# A minibinder against a GCN5 family acetyltransferase

The target is a GCN5 family acetyltransferase from Actinomycetes.

Target sequence: MLPSVRRVTERDVPLVIRLHHAALAAAGAHAGPGPWDDDLEDVAGAYLDAGGEFLVATAGPVVVGMGALRPVDAVTAEVKRMRVLPRWQGRGVGRAIGEALLLRARQLGFGRLVLDTTAQQKAAAGLYTSLGFERTGAAVVAGLPSVLFAREITPAQP

Starting binder: MTEEEKKLPKGQRILLQNYKTQAKKVIKFARENGMTIKQVLGMGYSPYEAQKVLKEAEKYLKEHN

Predicted complex (target, then binder):
């Protein structure tokens, strides 16, 4: 049975922070303390109030996955903070979150989604391809080779 | 915030203010750790976010030199 996907609440924030660090540590990608994680201290201000979205996947009291939309401008949003607990990986949690974010992006009126992921995270690239994203380029992020993805979308009607 | 920026839709104004706040934090972190702003932005920011924060950081430094 898949976990439930819903909007983040303030009560979730400590678990979101824990999930973020656990997933990055397991992948060997943790950059350490710094301002780059400040969005997780104020998800309402960084995402919800700015016209984006922040979703969690829950199994009972446990946050097992997350993913967010941060507006880039009125037309484009960035998919950020896609994380799934290691023990929950490979079970469709990331896809469930990604599909919910696509629906939310259409509801919020965006026409385009963008993201980056490290080249070594091949499971993540497979997920985004399965969600209809296409590779658009390459970059270096935090000293790591990264792949850029984008998808065009059409806003949903009520 | 300029008069032009005040005319943005509410969500875009909040997003801009978030980038301005992040720019100040990035500047502070860079100074405290002997790093450049671009080095800090290369550590955990996406390319899209880094571009926006860098723009606001450069604007802030120009206004406060």

All structures and binding outcomes described here are computational predictions, and none has been measured.

## Helices 2 and 3 and the adjoining loop

With I to N at position 14 and M to Y at position 43, the first mutant is predicted to be an inferior binder. In binder helix 2, N14 gains a hydrogen bond to the backbone of target D49 but gives up isoleucine's packing against A50. In helix 3, Y43 rests on target W36 as methionine does. Binder Q22 also loses its hydrogen bond to target D38. The starting sequence remains the working design, on which each mutant is built until one improves on it.

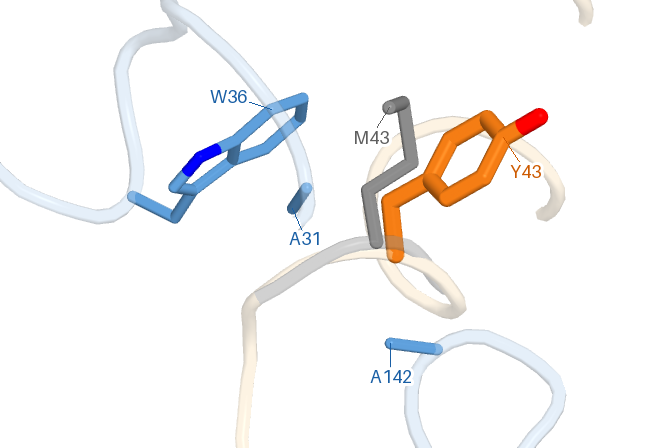
M to Y at position 43 beside target A31, W36 and A142, with the old side chain gray, the new one orange and target residues blue. Only one of the repeated predictions is pictured each time, with dashes for its possible hydrogen bonds; some don't hold up in repeat predictions, and the text doesn't count them.

The mutant carrying I to L at position 14 and G to A at position 44 is expected to bind far worse. It cannot be placed reliably on the target, so contacts offer no explanation. Binder G44 lies in a loop and only grazes target W36. Glycine may allow a turn that alanine resists, though the leucine could also be responsible.

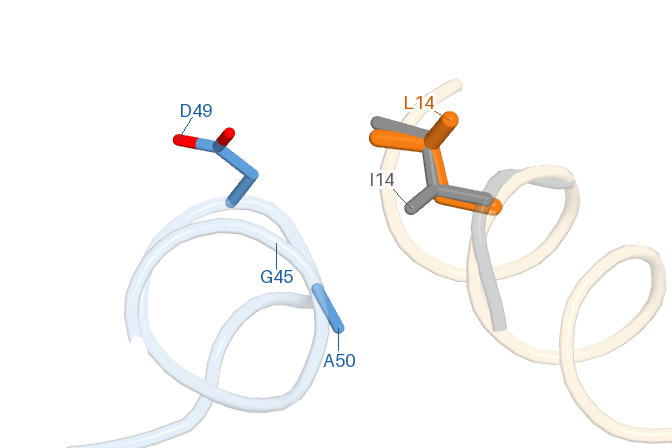
I to L at position 14, with target G45, D49 and A50.

Together, Y to F at position 19, F to L at position 29 and Y to K at position 45 are detrimental to predicted binding. Binder position 19 stays peripheral. The ring of binder F29 covers target G34, P35 and W36, whereas leucine scarcely reaches that loop. In the binder's own loop, K45 still meets target W36 but lacks tyrosine's hydrogen bond to its backbone and the packing against P35. Lost aromatic contact is a plausible cause.

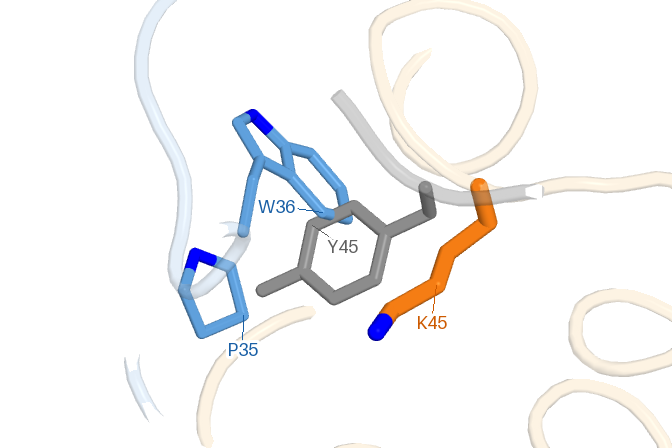
Y to K at position 45, with target P35 and W36.

## Around the target's acidic D38, E78 and D116

The mutant with Q to V at position 22 and K to I at position 25 looks like a large step backward in the predictions. In the working design, both helix 2 residues engage target D38, Q22 through a hydrogen bond and K25 through a salt bridge. Valine and isoleucine can supply neither, and their beta-branched side chains are less suited to a helix. Either effect might explain why no dependable bound arrangement emerges.

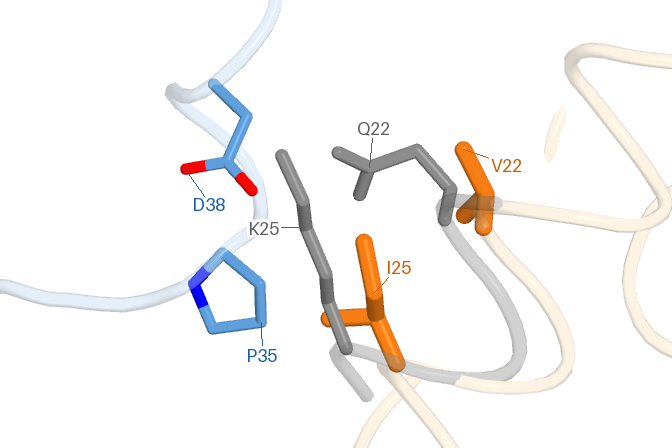
Q to V at position 22 and K to I at position 25, with target P35 and D38.

With L to V at position 15, K to L at position 25 and Y to R at position 48, the binder is predicted to be far inferior. Binder V15 touches target R70 in place of A50 and P71, and L25 lies against target D38 without a salt bridge. In helix 4, R48 gains a salt bridge to target E78 and a backbone hydrogen bond to D116, but loses contact with L115. Binder N18, G42 and S46 also lose hydrogen bonds, and the gains apparently fail to compensate.

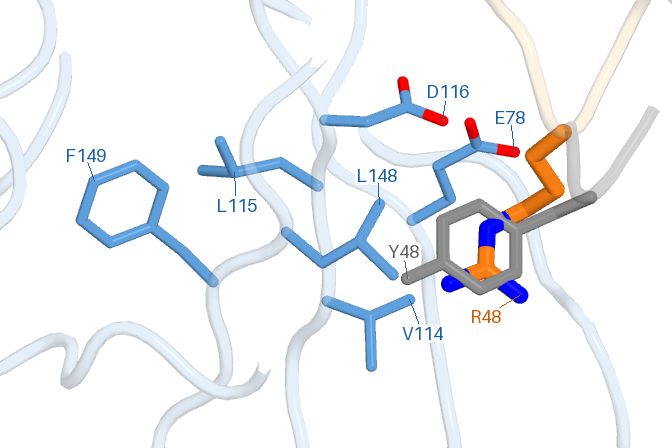
Y to R at position 48, with target E78, V114, L115 and D116.

The mutant combining G to F at position 11 with P to A at position 47 is expected to bind about the same, and is not carried forward. In helix 2, F11 covers target D49, A50 and G51, a patch glycine hardly reaches. In helix 4, A47 exchanges proline's packing against target D116 and V141 for a backbone hydrogen bond to D116. The backbone bond from binder G42 to target A142 disappears. Gains and losses may simply cancel.

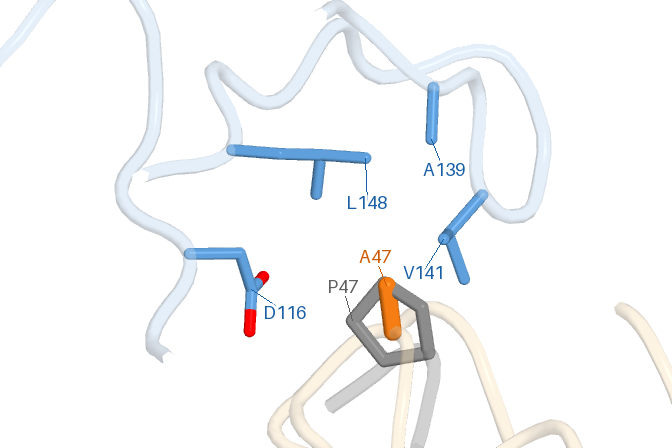
P to A at position 47, with target D116, A139, V141 and L148.

For predicted binding, Y to N at position 19 with Q to E at position 22 is detrimental. Binder N19 loses tyrosine's faint contact with target R70 and P71. Binder E22 drops the hydrogen bond to target D38 and merely brushes P35 and W36. Glutamate replaces a hydrogen bond donor with a negative charge, probably a poor match for the nearby aspartate.

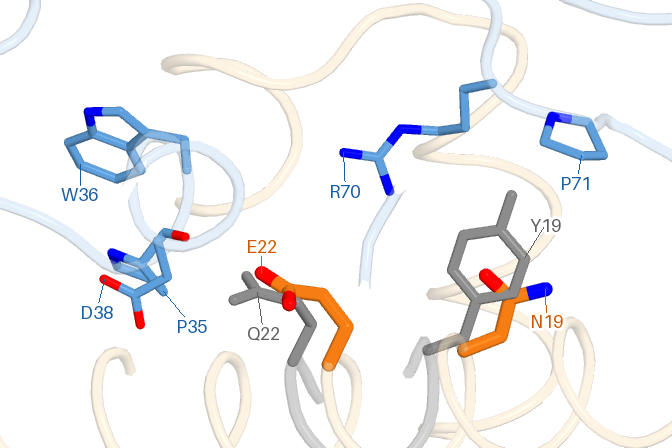
Q to E at position 22 and Y to N at position 19, with target P35, W36, D38, R70 and P71.

On its own, Q to L at position 22 looks like a step backward in computed binding. Leucine cannot hydrogen bond to target D38 and only skims P35. Farther away, binder V40 and P47 lose their packing against target W36 and D116, respectively. This single substitution isolates position 22, and because leucine suits a helix well, it suggests that the polar amide is what matters.

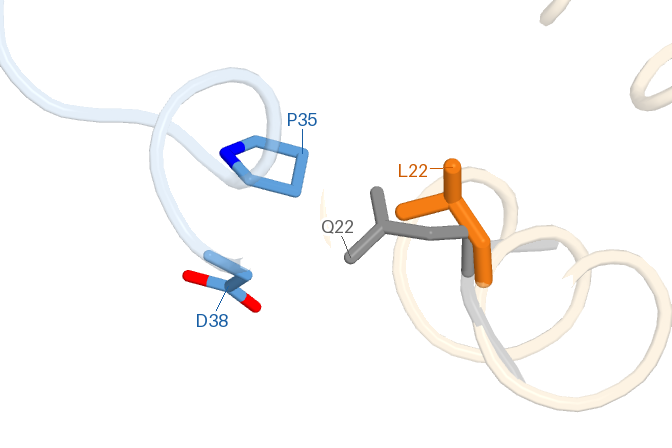
Q to L at position 22, with target P35 and D38.

## The target's W36 loop and strand surface

With N to S at position 18 and Y to F at position 45, the binder is expected to prove inferior. The shorter S18 bonds to target R70 instead of the G45 backbone. Binder F45 keeps its ring against target P35 and W36 but, lacking the hydroxyl, makes no bond to the W36 backbone. The link from binder Q22 to target D38 also goes, so several polar changes may share the cost.

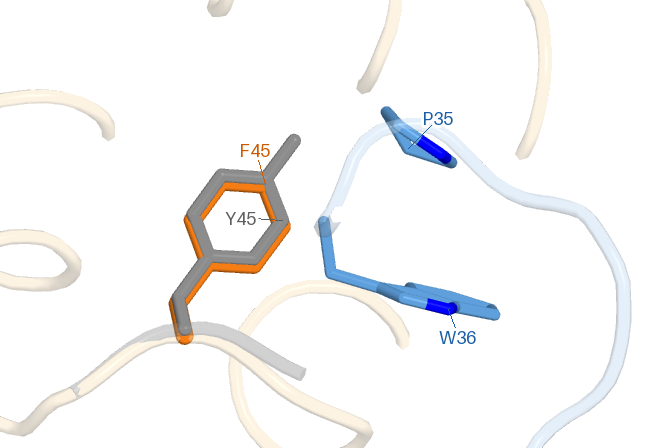
Y to F at position 45, with target P35 and W36.

The mutant bearing G to L at position 44 and Y to R at position 48 is predicted to bind far worse. There is no trustworthy model of the complex to inspect. Both positions figure in earlier large setbacks, which fits a need for glycine in the binder's loop or for a ring against target V114 and L115, without distinguishing the two.

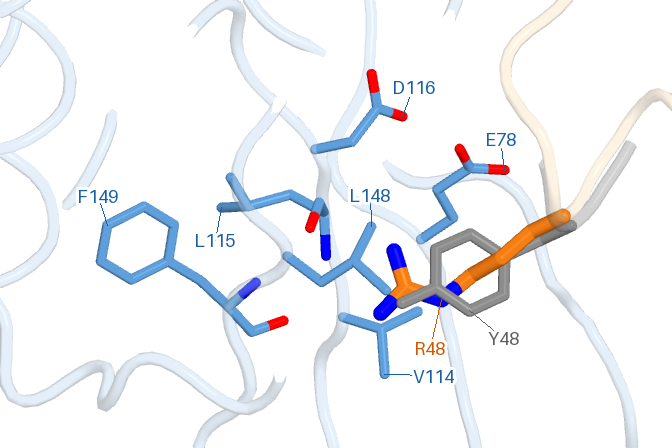
Y to R at position 48, overlaid on the working design's pose, with target E78, V114, L115 and D116.

For modelled binding, F to Y at position 29 with Y to W at position 48 is beneficial. Binder Y29 stays against target P35 and W36, though no longer against G34. Binder W48 preserves tyrosine's contacts with target E78, V114 and L115 and extends to V72 and L148. The broader indole probably covers these largely nonpolar strand residues more fully, although its contribution is not isolated. Both substitutions enter the working design.

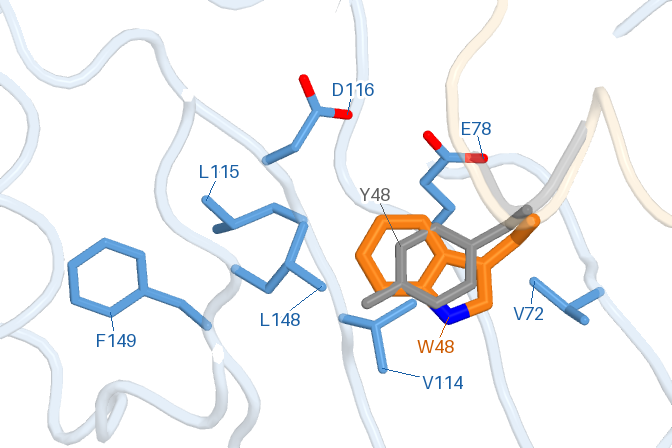
Y to W at position 48, with target V72, E78, V114, L115 and L148.

The mutant with M to F at position 43 looks like a setback in predicted affinity. In the working design, methionine touches both A31 and W36 of the target, while phenylalanine retains only W36. Binder W48 also slips off target L148. A flexible chain seems to fit beside the target's tryptophan better than a rigid ring, consistent with the earlier tyrosine mutant.

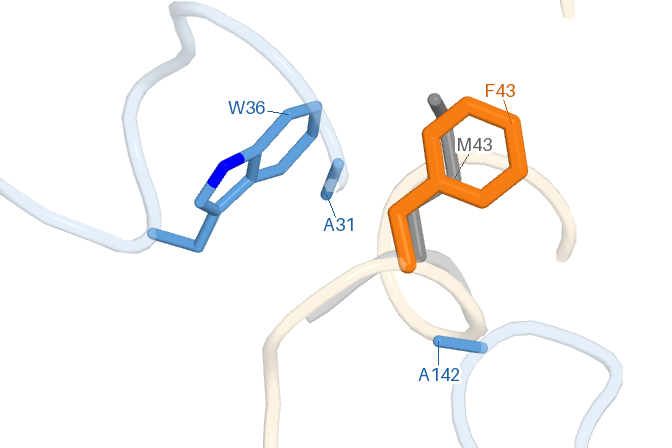
M to F at position 43, with target A31, W36 and A142.

## The charged surface near target D42 and R70

With N to R at position 18, the design is predicted to be a superior binder. Asparagine hydrogen bonds to the backbone of target G45, whereas the longer arginine forms a salt bridge with target D42 and lies against A46. Along helix 2, L15 gains contact with target R70, and binder Q22 and K25 with target P35. Reaching an additional carboxylate is the likely advantage, and R18 joins the working design.

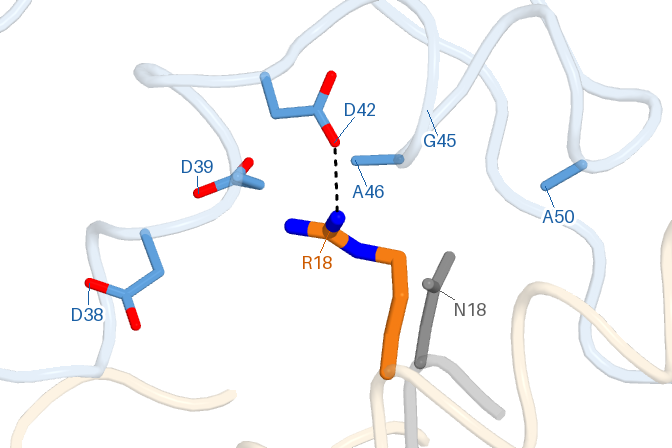
N to R at position 18, with target D38, D42, G45 and A46.

The mutant with I to F at position 14 and E to T at position 49 is expected to bind worse. Binder F14 meets target D49 and A50, as isoleucine does. In helix 4, neutral T49 gives up glutamate's salt bridges with target R70 and K80 for a hydrogen bond to E78. Binder R18 also leaves target D42 and sits near the like-charged R70. Poorer charge pairing is the likeliest explanation.

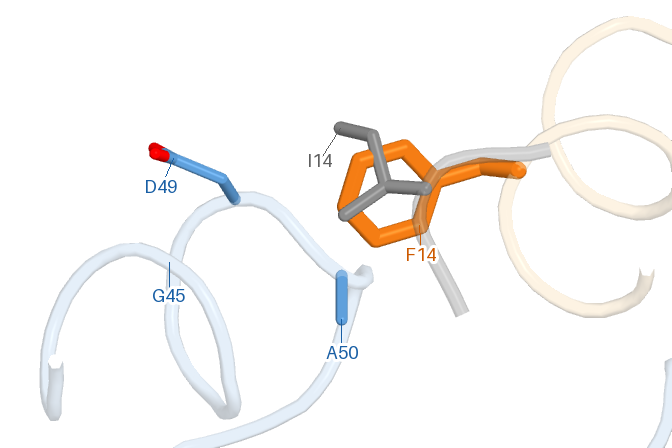
I to F at position 14, with target G45, D49 and A50.

## The junction of binder helices 3 and 4

Together, M to K at position 43, P to V at position 47 and E to K at position 58 are beneficial to predicted binding. Binder K43, flexible like methionine, stays against target W36. Binder V47 loses contact with target V141 but keeps D116 and adds a backbone hydrogen bond to it, plausibly through the amide hydrogen that proline lacks. Binder W48 also reaches D116, while binder G42 loses its bond to target A142. Position 58 has no persistent contact before or after. No single substitution can be credited, and all three pass into the working design.

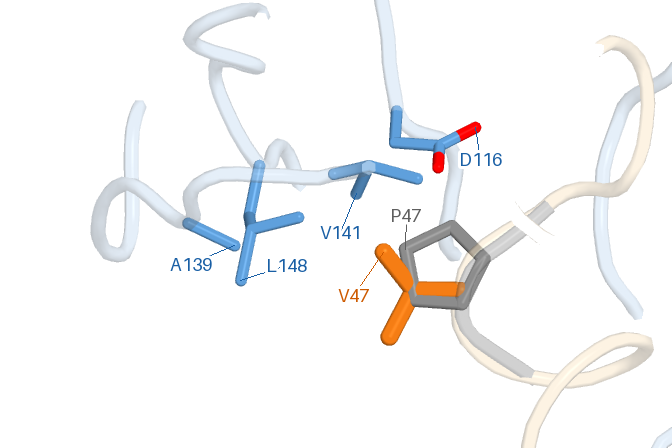
P to V at position 47, with target D116, A139, V141 and L148.

The mutant with Q to M at position 22, K to L at position 43 and Y to R at position 45 looks like a major step backward in the predictions. Binder M22 trades hydrogen bonds to target D38 and the P35 backbone for contact with W36, which binder L43 now hardly reaches. Binder R45 leaves W36 for a salt bridge with target D37. The whole binder shifts and its R18 parts from target D42, suggesting that the new contacts come at the expense of the overall fit.

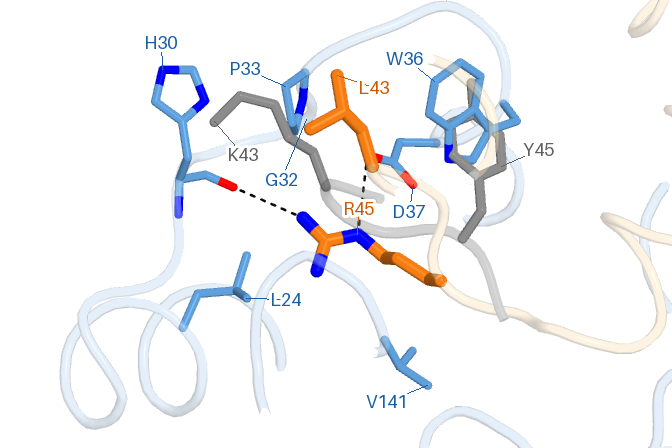
Y to R at position 45 and K to L at position 43, with target P33, W36, D37 and V141.

For computed binding, the combination of G to M at position 11, Y to P at position 45 and S to E at position 46 is strongly detrimental. No reliable placement is found, so any explanation is tentative. Binder G11 has little contact to lose. Proline, however, removes an aromatic ring from target W36 and constrains the binder's loop, while glutamate puts a negative charge where serine bonds to target E78.

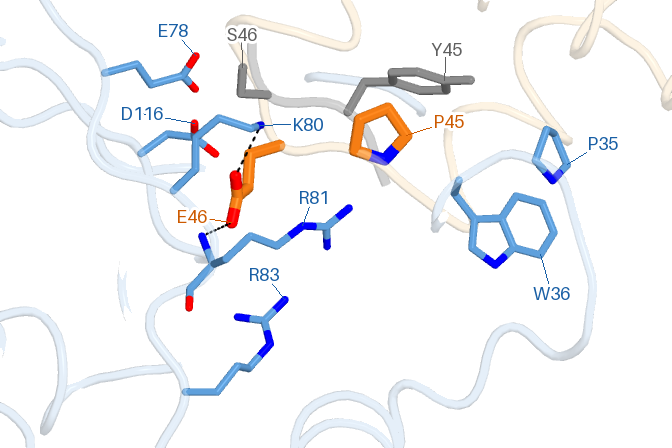
S to E at position 46 and Y to P at position 45, with target P35, W36, E78 and K80.

## The interface as a whole

The best design carries Y29, W48, R18, K43, V47 and K58. It is predicted to bind far better than the starting binder, and its interface is modelled with confidence.

Final binder: MTEEEKKLPKGQRILLQRYKTQAKKVIKYARENGMTIKQVLGKGYSVWEAQKVLKEAKKYLKEHN

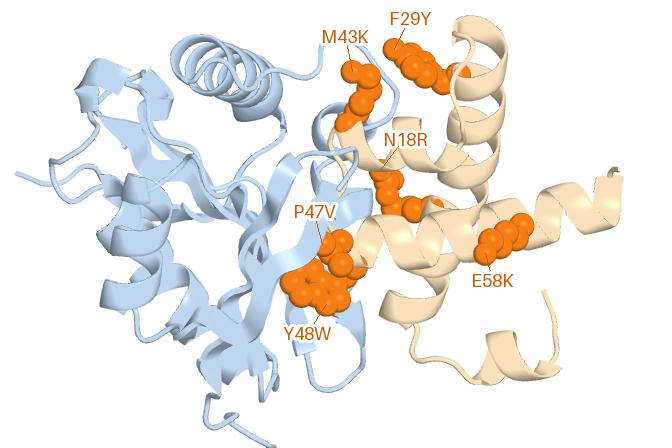
The final complex, with the target pale blue, the binder pale orange and side chains that differ from the start as orange spheres.

Along binder helix 2, the predictions favor positive charges and hydrogen bond donors facing the target's acids: arginine at 18 for D42, and glutamine at 22 and lysine at 25 for D38. Single substitutions support the choices at 18 and 22. Binder I14 and L15 add packing around target D49, A50 and P71.

Around target W36, they favor aromatic rings at binder positions 29 and 45, alongside V40 and a flexible, unbranched chain at 43. Against the target's strands, they favor serine at 46 for E78, a free backbone amide at 47 for D116, tryptophan at 48 over V72, V114 and L115, and glutamate at 49 for R70 and K80. These preferences are less certain because most rest on combined substitutions.

The predictions argue against a nonpolar or acidic residue at binder position 22 and a ring at 43. More tentatively, they discourage replacing binder I14, G44 or Y45, removing the charge at 25 or 49, or placing arginine at 48. A new salt bridge appears to help when the rest of the interface stays in place, but not when established packing and hydrogen bonds are widely lost.